Interviewer: The target is methylated-DNA--protein-cysteine methyltransferase from Ligilactobacillus, possibly one domain of it, with this sequence: MNSTINTQIYYSPLGKLLLASNGQSLIGCWFEDQKYYAAGLCQTQMRDQQDHVLKQAALWLDQYFAGQNPGAGFVHLDPQVTEFRRSVLTALQQVLYGKVISYQDLAAQVKTPAVSSKYARSVAGAVAHNPLSIFIPCHRVVGSDGSLTGYAGGIERKKALLKLEQRKR
The binder is an 81-residue minibinder, and its starting sequence is: MTEEEERALEEFRKNKYRYLREFEGLPGPEEKVAFLRELLRRVGPLAARAFLFWIEVMMPRDAPLAERAYREALRDGEIEE

Structure prediction before any mutation:
């Protein structure tokens, strides 16, 4: 009774993105050479096959890379992560287009028993293991001094995404 | 987004590397600006903005030409924001 995972490559200006869908929700979006690529997916369940979720995800990315803010709810997201990481990613989804948040402030917004700056290392881990690059905006998390610190897809991609979001419409 | 805009953007996505290759092969700045202005007119507003970002990322030395082509096309009414 294993679910099929549909996948497609989206060709972005920043490189290939692997999109993954379970037929109902987008469960993955990874730059091809990023850290933790396709982590948590069983490769034997994956098929190179479009579905309506992947089509909507591609349309979302088309708008995003055109400098638009496509909006919440356009694509249903379901990151396949632990409860703690899900709570961090949920808080991260609240960081508005064109804005950034520090790791410390993100930690303070997590609504679980593991809140506060004393869990900052675990929060950074959740951000780094984000399985939905761009859709869940881990590129918007920065150091408290504004430094970019790191990005699973590489610092140059993080810079480019932030610059794109700063463009005037 | 209309179905026609979606189809146009999908067609642009399929051809973007061909357009970039053609652009890269042009001999000088004026030919490059002219090519960009013509392409921007053809591909629709979303694809046009996306293409400028492609140039900025893939061909940063030509980013000023892409910005110039966009500005001139807007000024002259050839495209819309």
């Amino acid at each position: 009774m294993n679910s099929t995972i549909n996948t497609q490559i989206y060709y972005s200006p920043l490189g290939k993105l692997l999109l993954a869908s379970n037929g109902q929700s987008l469960i993955g979006c990874w730059f091809e050479d990023q850290k933790y690529y396709a982590a948590g997916l069983c490769q034997t369940q994956m098929r190179d096959q479009q579905d309506h979720v992947l089509k909507q995800a591609a349309l979302w990315l088309d708008q995003y890379f055109a400098g638009q803010n496509p909006g919440a709810g356009f694509v249903h997201l379901d990151p396949q992560v632990t409860e703690f990481r899900r709570s961090v990613l949920t808080a991260l989804q609240q960081v508005l287009y064109g804005k950034v948040i520090s790791y410390q402030d993100l930690a303070a917004q997590v609504k679980t028993p593991a809140v506060s700056s004393k869990y900052a290392r675990s929060v950074a881990g959740a951000v780094a293991h984000n399985p939905l690059s761009i859709f869940i905006p881990c590129h918007r998390v920065v150091g408290s001094d504004g430094s970019l610190t790191g990005y699973a897809g590489g610092i140059e991609r993080k810079k480019a995404l932030l610059k794109l979001e700063q463009r005037k419409r | 987004m209309t179905e026609e805009e979606e189809r146009a953007l999908e067609e642009f996505r399929k051809n973007k590397y061909r357009y970039l290759r053609e652009f890269e092969g042009l001999p000088g700045p004026e030919e490059k600006v002219a090519f960009l202005r013509e392409l921007l007119r053809r591909v629709g507003p979303l694809a046009a903005r996306a293409f400028l970002f492609w140039i900025e990322v893939m061909m940063p030395r030509d980013a000023p030409l892409a910005e110039r082509a966009y500005r001139e096309a807007l000024r002259d009414g050839e495209i819309e924001e």
The structures and the outcomes here are computed, not measured, so every effect on binding is a prediction. Start with helix 3, where the binder's R49 only grazes the target's A66, Q68 and R167, while its W54 lies against the target's Y11, S12 and P13. Suppose someone swaps in R49->L/W54->M. Is that an upgrade for binding?

Designer: Yes, a large upgrade, by prediction, and both mutations carry forward into the parent sequence. L49 now rests on the target's A66, and M54 keeps only P13. The pose shifts too, and the binder's Y17 gains side-chain hydrogen bonds to the backbone of the target's S12 and K16. Leucine probably suits nonpolar A66 better than a charged arginine does, but the two mutations arrive together, so neither earns the credit alone.

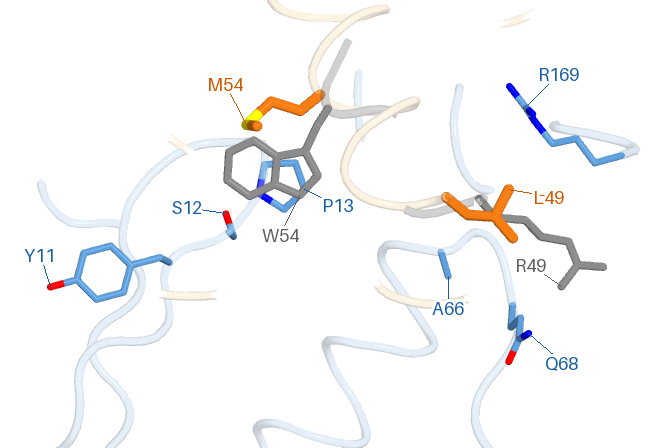
R49->L/W54->M, old side chains gray and new ones orange, with the target's Y11, S12, P13, A66, Q68 and R169 in blue. Here and below, any dashes link polar atoms that lie close in one sampled model; the text counts only contacts that most of the models share.

Interviewer: Staying on helix 3, the parent's L46 sits against the target's D62, Q63 and A66, and its V57 against the target's L14. Predict the consequence of L46->F/V57->W for target engagement.

Designer: Probably much weaker engagement, so the parent sequence stays. The model doesn't settle on a trustworthy pose, which leaves no new contacts to read. Both replacements are much larger, and crowding is a plausible cause, though the pair can't be separated.

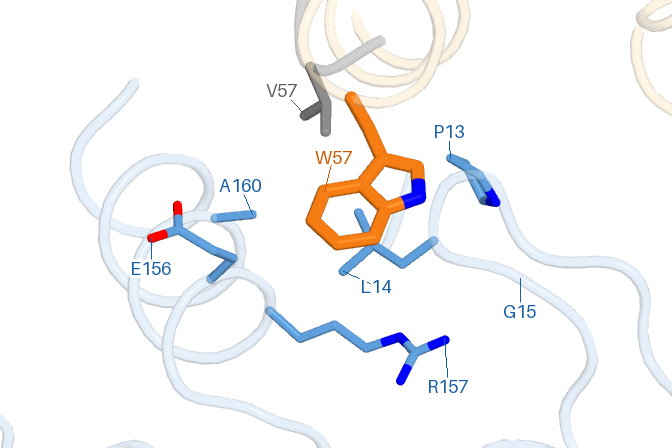
V57->W beside the target's P13, L14, G15, E156, R157 and A160.

Interviewer: On helix 1, the binder's Y17 touches the target's Y11, G15 and K16, and its side chain hydrogen-bonds to the backbone of S12 and K16. On helix 3, L52 only grazes the target's R169. Does Y17->W/L52->M impair binding of this binder to the target?

Designer: Yes, binding is predicted to be impaired, and the parent sequence is kept. W17 still covers the target's Y11 and S12, but both hydrogen bonds disappear. M52 makes only slight contact, now with the target's R167. Losing those polar links probably hurts, although L52->M can't be ruled out as a contributor.

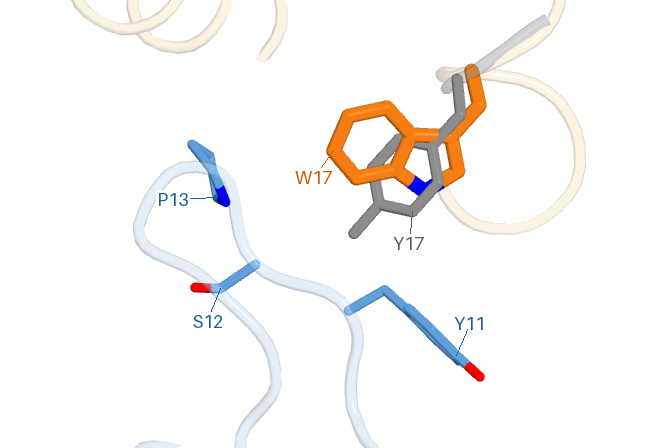
Y17->W near the target's Y11, S12 and P13, with the old binder laid onto the new pose.

Interviewer: Next, two residues with little to hold: M58 at the end of helix 3 brushes the target's P13, and Y70 on helix 4 brushes the target's R169. Does M58->V/Y70->R improve binding, or is it a liability?

Designer: Neither; it's predicted to be neutral, and the parent sequence stands. V58 still brushes P13, while R70 has no lasting contact. Elsewhere, V57 picks up the target's A160, and the binder's E67 loses its salt bridge with R169. The likely reason for so small an effect is that neither position carries much of the interface.

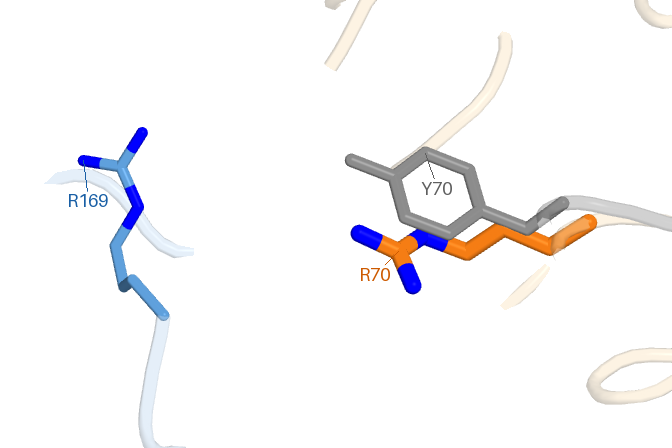
Y70->R beside the target's R169.

Interviewer: R61, on helix 4, has no steady contact with the target at all. If the R61->E variant were made, would it lose grip on the target?

Designer: Yes, its grip would be expected to loosen badly, so the parent sequence remains. E61 doesn't touch the target either. Some contacts rearrange elsewhere: Y17 loses its hydrogen bond to the backbone of the target's K16, and A50 comes away from F65. Those changes don't really explain so large a drop. The mutation does reverse a charge, but how that does the damage is unclear.

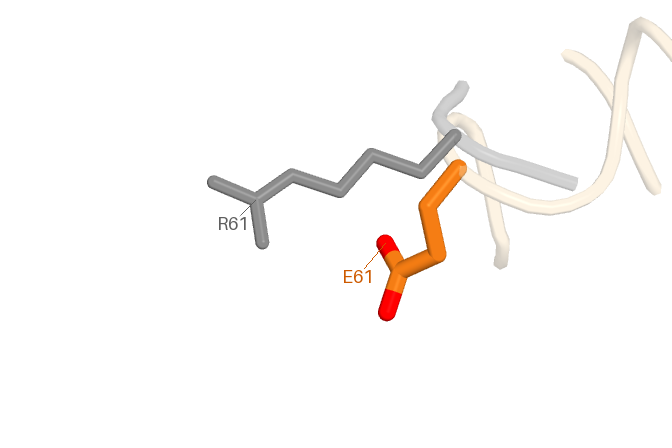
R61->E, with no target residue close enough to be drawn.

Interviewer: Back on helix 1, the binder's E6 forms a salt bridge with the target's K55. Is binding better after E6->R, or not?

Designer: Not. It's predicted to be worse, and the parent sequence keeps its glutamate. R6 lies against the target's L59 instead. Arginine carries the same positive charge as K55, so the salt bridge can't form, and that is the likely cost.

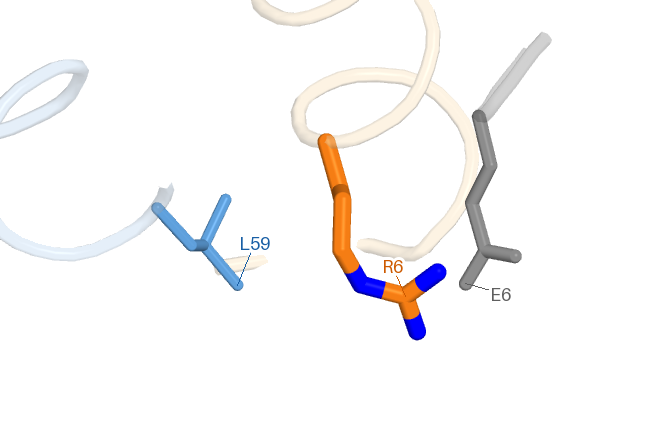
E6->R near the target's L59, with the old binder laid onto the new pose.

Interviewer: On helix 3, the binder's F53 touches the target's P13, L14, F65, A160 and L164, and its E56 forms salt bridges with K163 and R167. Suppose someone swaps in F53->L/E56->P. Is that an upgrade for binding?

Designer: No, a steep downgrade in the predictions, and the parent sequence is unchanged. L53 keeps A160 and L164 and adds K163, but loses P13, L14 and F65. P56 has only a faint contact with the target's E156, and the pose shifts. A smaller side chain, a lost negative charge and a proline within a helix could each do harm; this pair can't say which matters most.

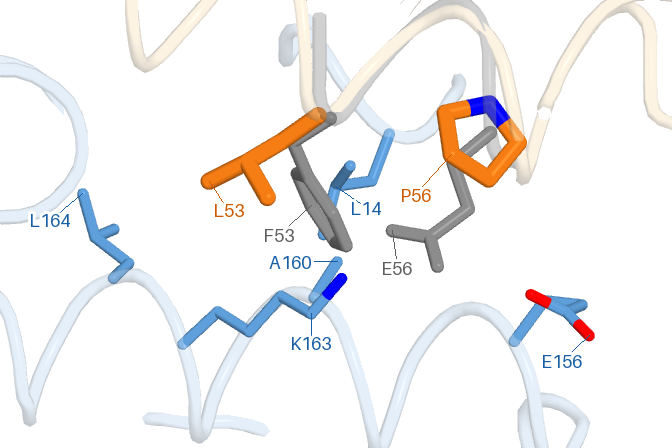
F53->L/E56->P with the target's L14, E156, A160, K163 and L164, the old binder laid onto the new pose.

Interviewer: The binder's R13, on helix 1, lies on the target's Y10 and pairs with D62 in a salt bridge. Predict the consequence of R13->Q for target engagement.

Designer: Probably weaker engagement, so R13 stays in the parent sequence. Q13 still touches D62 but leaves Y10, and Y17 loses its hydrogen bonds to the backbone of S12 and K16. Glutamine is polar but uncharged, so it can't replace the salt bridge, which is the probable reason.

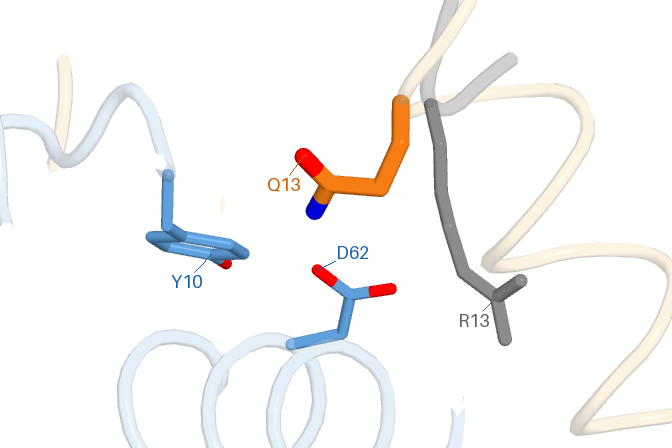
R13->Q near the target's Y10 and D62, with the old binder laid onto the new pose.

Interviewer: Here is the same position with an aromatic replacement, plus a change on helix 4, where the binder's E67 pairs with the target's R169. Does R13->Y/E67->Q impair binding of this binder to the target?

Designer: Yes, binding is predicted to be badly impaired, and the parent sequence holds. Y13 finds new partners, with a hydrogen bond to the backbone of the target's S12 and contact with G15 and K16. Q67 has no steady contact, and the pose shifts. Two charged residues become neutral, so both salt bridges go, which probably outweighs what Y13 gains.

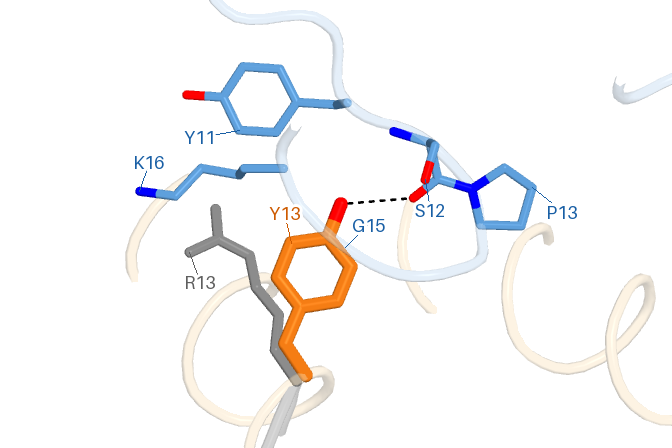
R13->Y beside the target's Y11, S12, P13, G15 and K16, with the old binder laid onto the new pose.

Interviewer: F53 again, this time alone. In the parent it still touches the target's P13, L14, F65, A160 and L164. Does F53->N improve binding, or is it a liability?

Designer: It's a serious liability, by prediction, and F53 stays in the parent sequence. No reliable pose emerges, so N53's contacts can't be described. A small polar side chain is a poor substitute for an aromatic ring among mostly nonpolar neighbors, and here no second mutation clouds the inference.

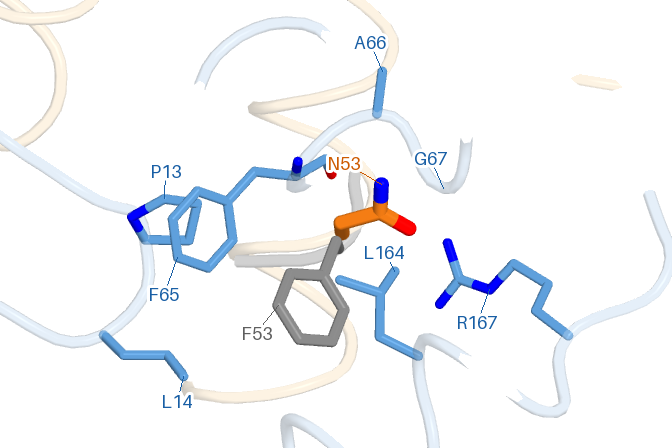
F53->N laid onto the earlier pose, with the target's P13, L14, F65, A66, G67, L164 and R167.

Interviewer: On helix 1, the binder's K16 lies on the target's Y11 and hydrogen-bonds to its backbone. If the K16->I variant were made, would it lose grip on the target?

Designer: No, its grip would be expected to tighten, and I16 joins the parent sequence. I16 still lies on Y11, without the hydrogen bond, and V57 gains contact with the target's A160. A nonpolar side chain probably suits the tyrosine ring better than a charged lysine does.

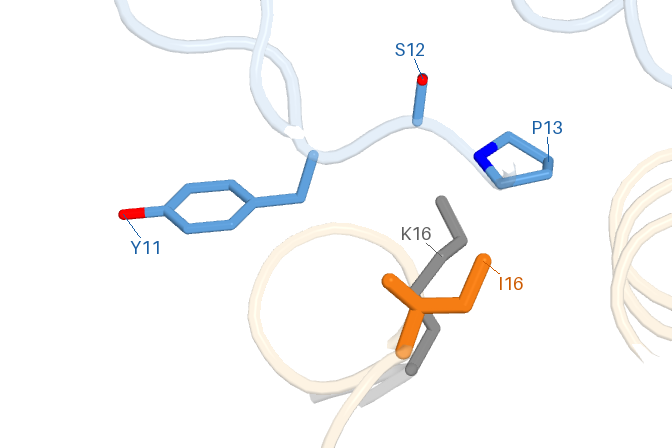
K16->I beside the target's Y11, S12 and P13.

Interviewer: A50, on helix 3, touches the target's F65. Is binding better after A50->S, or not?

Designer: Not better; it's predicted to be unchanged, so alanine stays in the parent sequence. S50 still touches F65, and L9 gains contact with the target's D62. The two side chains are close in size, which probably explains why so little changes.

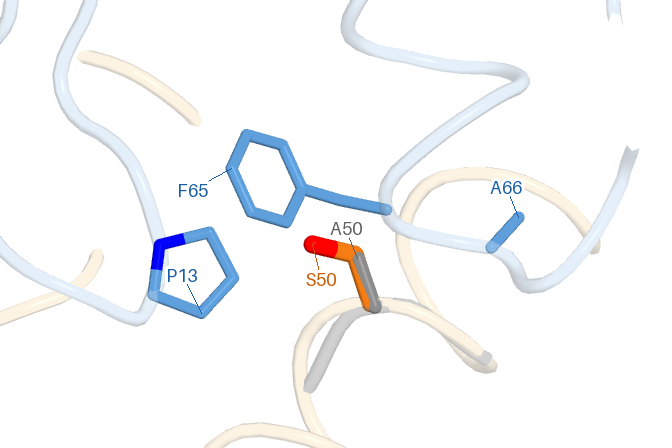
A50->S beside the target's P13, F65 and A66.

Interviewer: The parent's L46 now touches the target's Q63 and A66. Suppose someone swaps in L46->I. Is that an upgrade for binding?

Designer: No, more of a wash in the predictions, and the parent sequence keeps leucine. I46 holds A66 and trades Q63 for D62. Leucine and isoleucine are equally greasy and the same size, so a near tie is unsurprising.

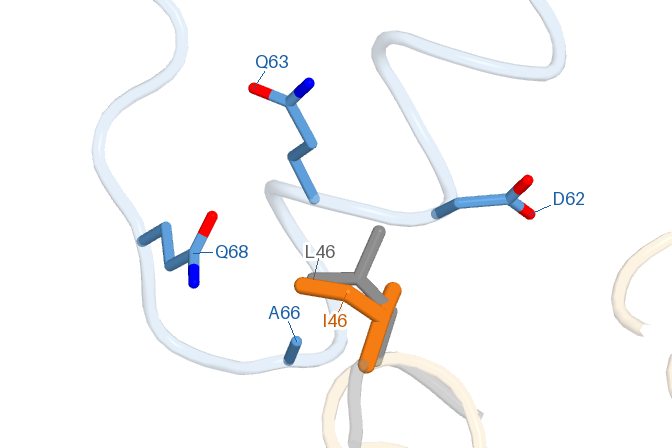
L46->I with the target's D62, Q63, A66 and Q68.

Interviewer: M1, in the loop at the start of the chain, just grazes the target's L59, and L40, on helix 2, doesn't contact the target steadily. Predict the consequence of M1->L/L40->F for target engagement.

Designer: Probably stronger engagement, and both mutations enter the parent sequence. L1 still only grazes L59, and F40 makes no steady contact. Elsewhere, L9 gains D62 and R13 gains A58, while V57 loses A160. These small shifts don't clearly explain the gain, and the pair doesn't show which mutation matters.

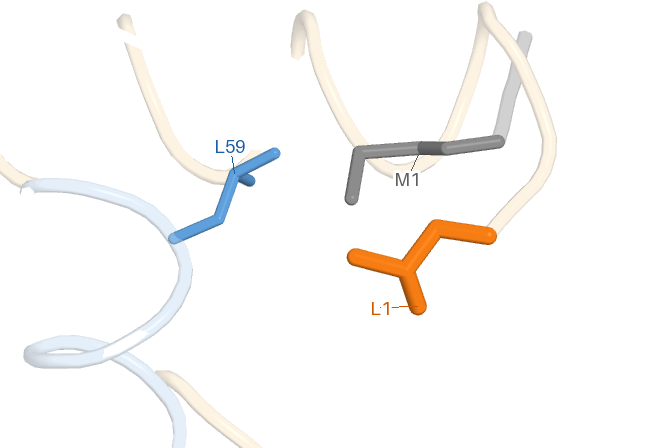
M1->L beside the target's L59.

Interviewer: The parent's R13 now touches the target's Y10 and A58 and keeps its salt bridge with D62. Does R13->E impair binding of this binder to the target?

Designer: Yes, binding is predicted to be severely impaired, and the parent sequence is kept. The model gives no dependable pose, so there are no contacts to report for E13. Glutamate has the same negative charge as D62, so repulsion in place of attraction is the likely reason.

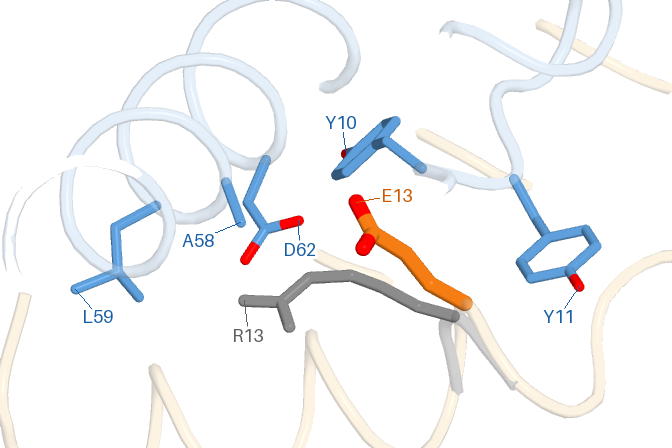
R13->E laid onto the earlier pose, with the target's Y10, Y11, A58, L59 and D62.

Interviewer: L1 grazes the target's L59, and A50 touches F65. Does L1->Y/A50->M improve binding, or is it a liability?

Designer: Neither; it's predicted to be neutral, and the parent sequence stands. Y1 now lies on L59 and hydrogen-bonds to the target's Q63, while M50 reaches D62, F65 and A66. R13 loses A58. The larger side chains touch more of the target without a predicted benefit, and the contacts don't show why.

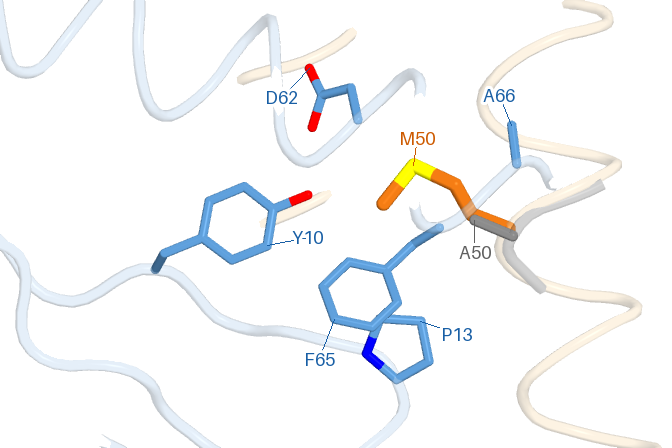
A50->M with the target's Y10, P13, D62, F65 and A66.

Interviewer: L9, on helix 1, lies against the target's D62, and F53 holds its usual place against P13, L14, F65, A160 and L164. If the L9->E/F53->A variant were made, would it lose grip on the target?

Designer: Yes, its grip would be expected to loosen greatly, so the parent sequence is left as it is. E9 has no steady contact, A53 touches only the target's R167, and the pose shifts. E6 also loses its salt bridge with K55, and I16 leaves Y11. Glutamate near D62 sets like charges close together, and alanine is far smaller than phenylalanine; either could contribute.

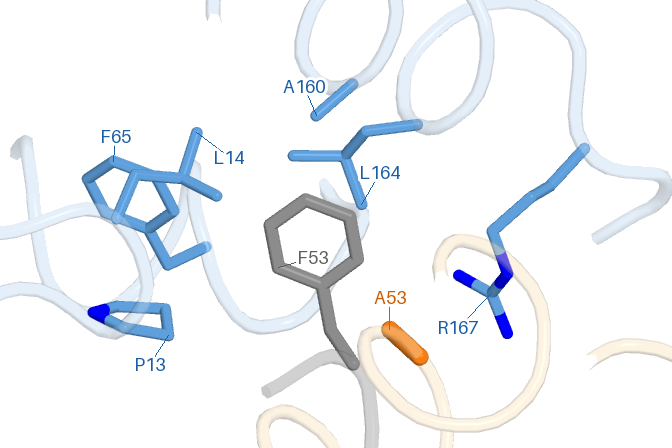
F53->A with the target's P13, L14, F65, A160, L164 and R167.

Interviewer: So which sequence comes out on top?

Designer: The parent sequence as it stands after M1->L/L40->F, which also carries R49->L, W54->M and K16->I. It's predicted to bind far better than the starting sequence, and its modelled interface is confident: LTEEEERALEEFRKNIYRYLREFEGLPGPEEKVAFLRELFRRVGPLAALAFLFMIEVMMPRDAPLAERAYREALRDGEIEE

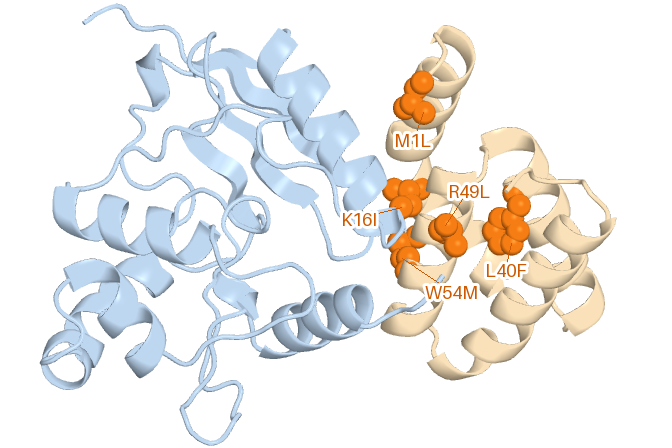
The whole complex, target pale blue and binder pale orange, with side chains that differ from the start as orange spheres.

Interviewer: What does this target want from a binder?

Designer: The predictions favor an aromatic anchor at F53, set among the target's P13, L14, F65, A160 and L164. Every replacement there fares far worse, though only asparagine is tested alone. At position 13 they favor a positive charge facing D62: glutamine is worse and glutamate far worse. At position 6 they favor a negative charge facing K55.

Y17 looks worth keeping for its hydrogen bonds to the target's backbone, though its tryptophan swap comes with a second mutation. Position 16 favors a nonpolar side chain against Y11. Position 46 accepts leucine or isoleucine, while phenylalanine fails only alongside V57->W. L49 and M54 help as a pair, and position 50 tolerates change without rewarding it.

E56 and E67 face positive target residues, which makes acids sensible there, but neither is tested alone, and one neutral variant loses E67's salt bridge. The things to avoid are like charges facing D62 or K55, and small or polar replacements for F53. R61 deserves caution too: it touches nothing on the target, yet reversing its charge is predicted to be very costly.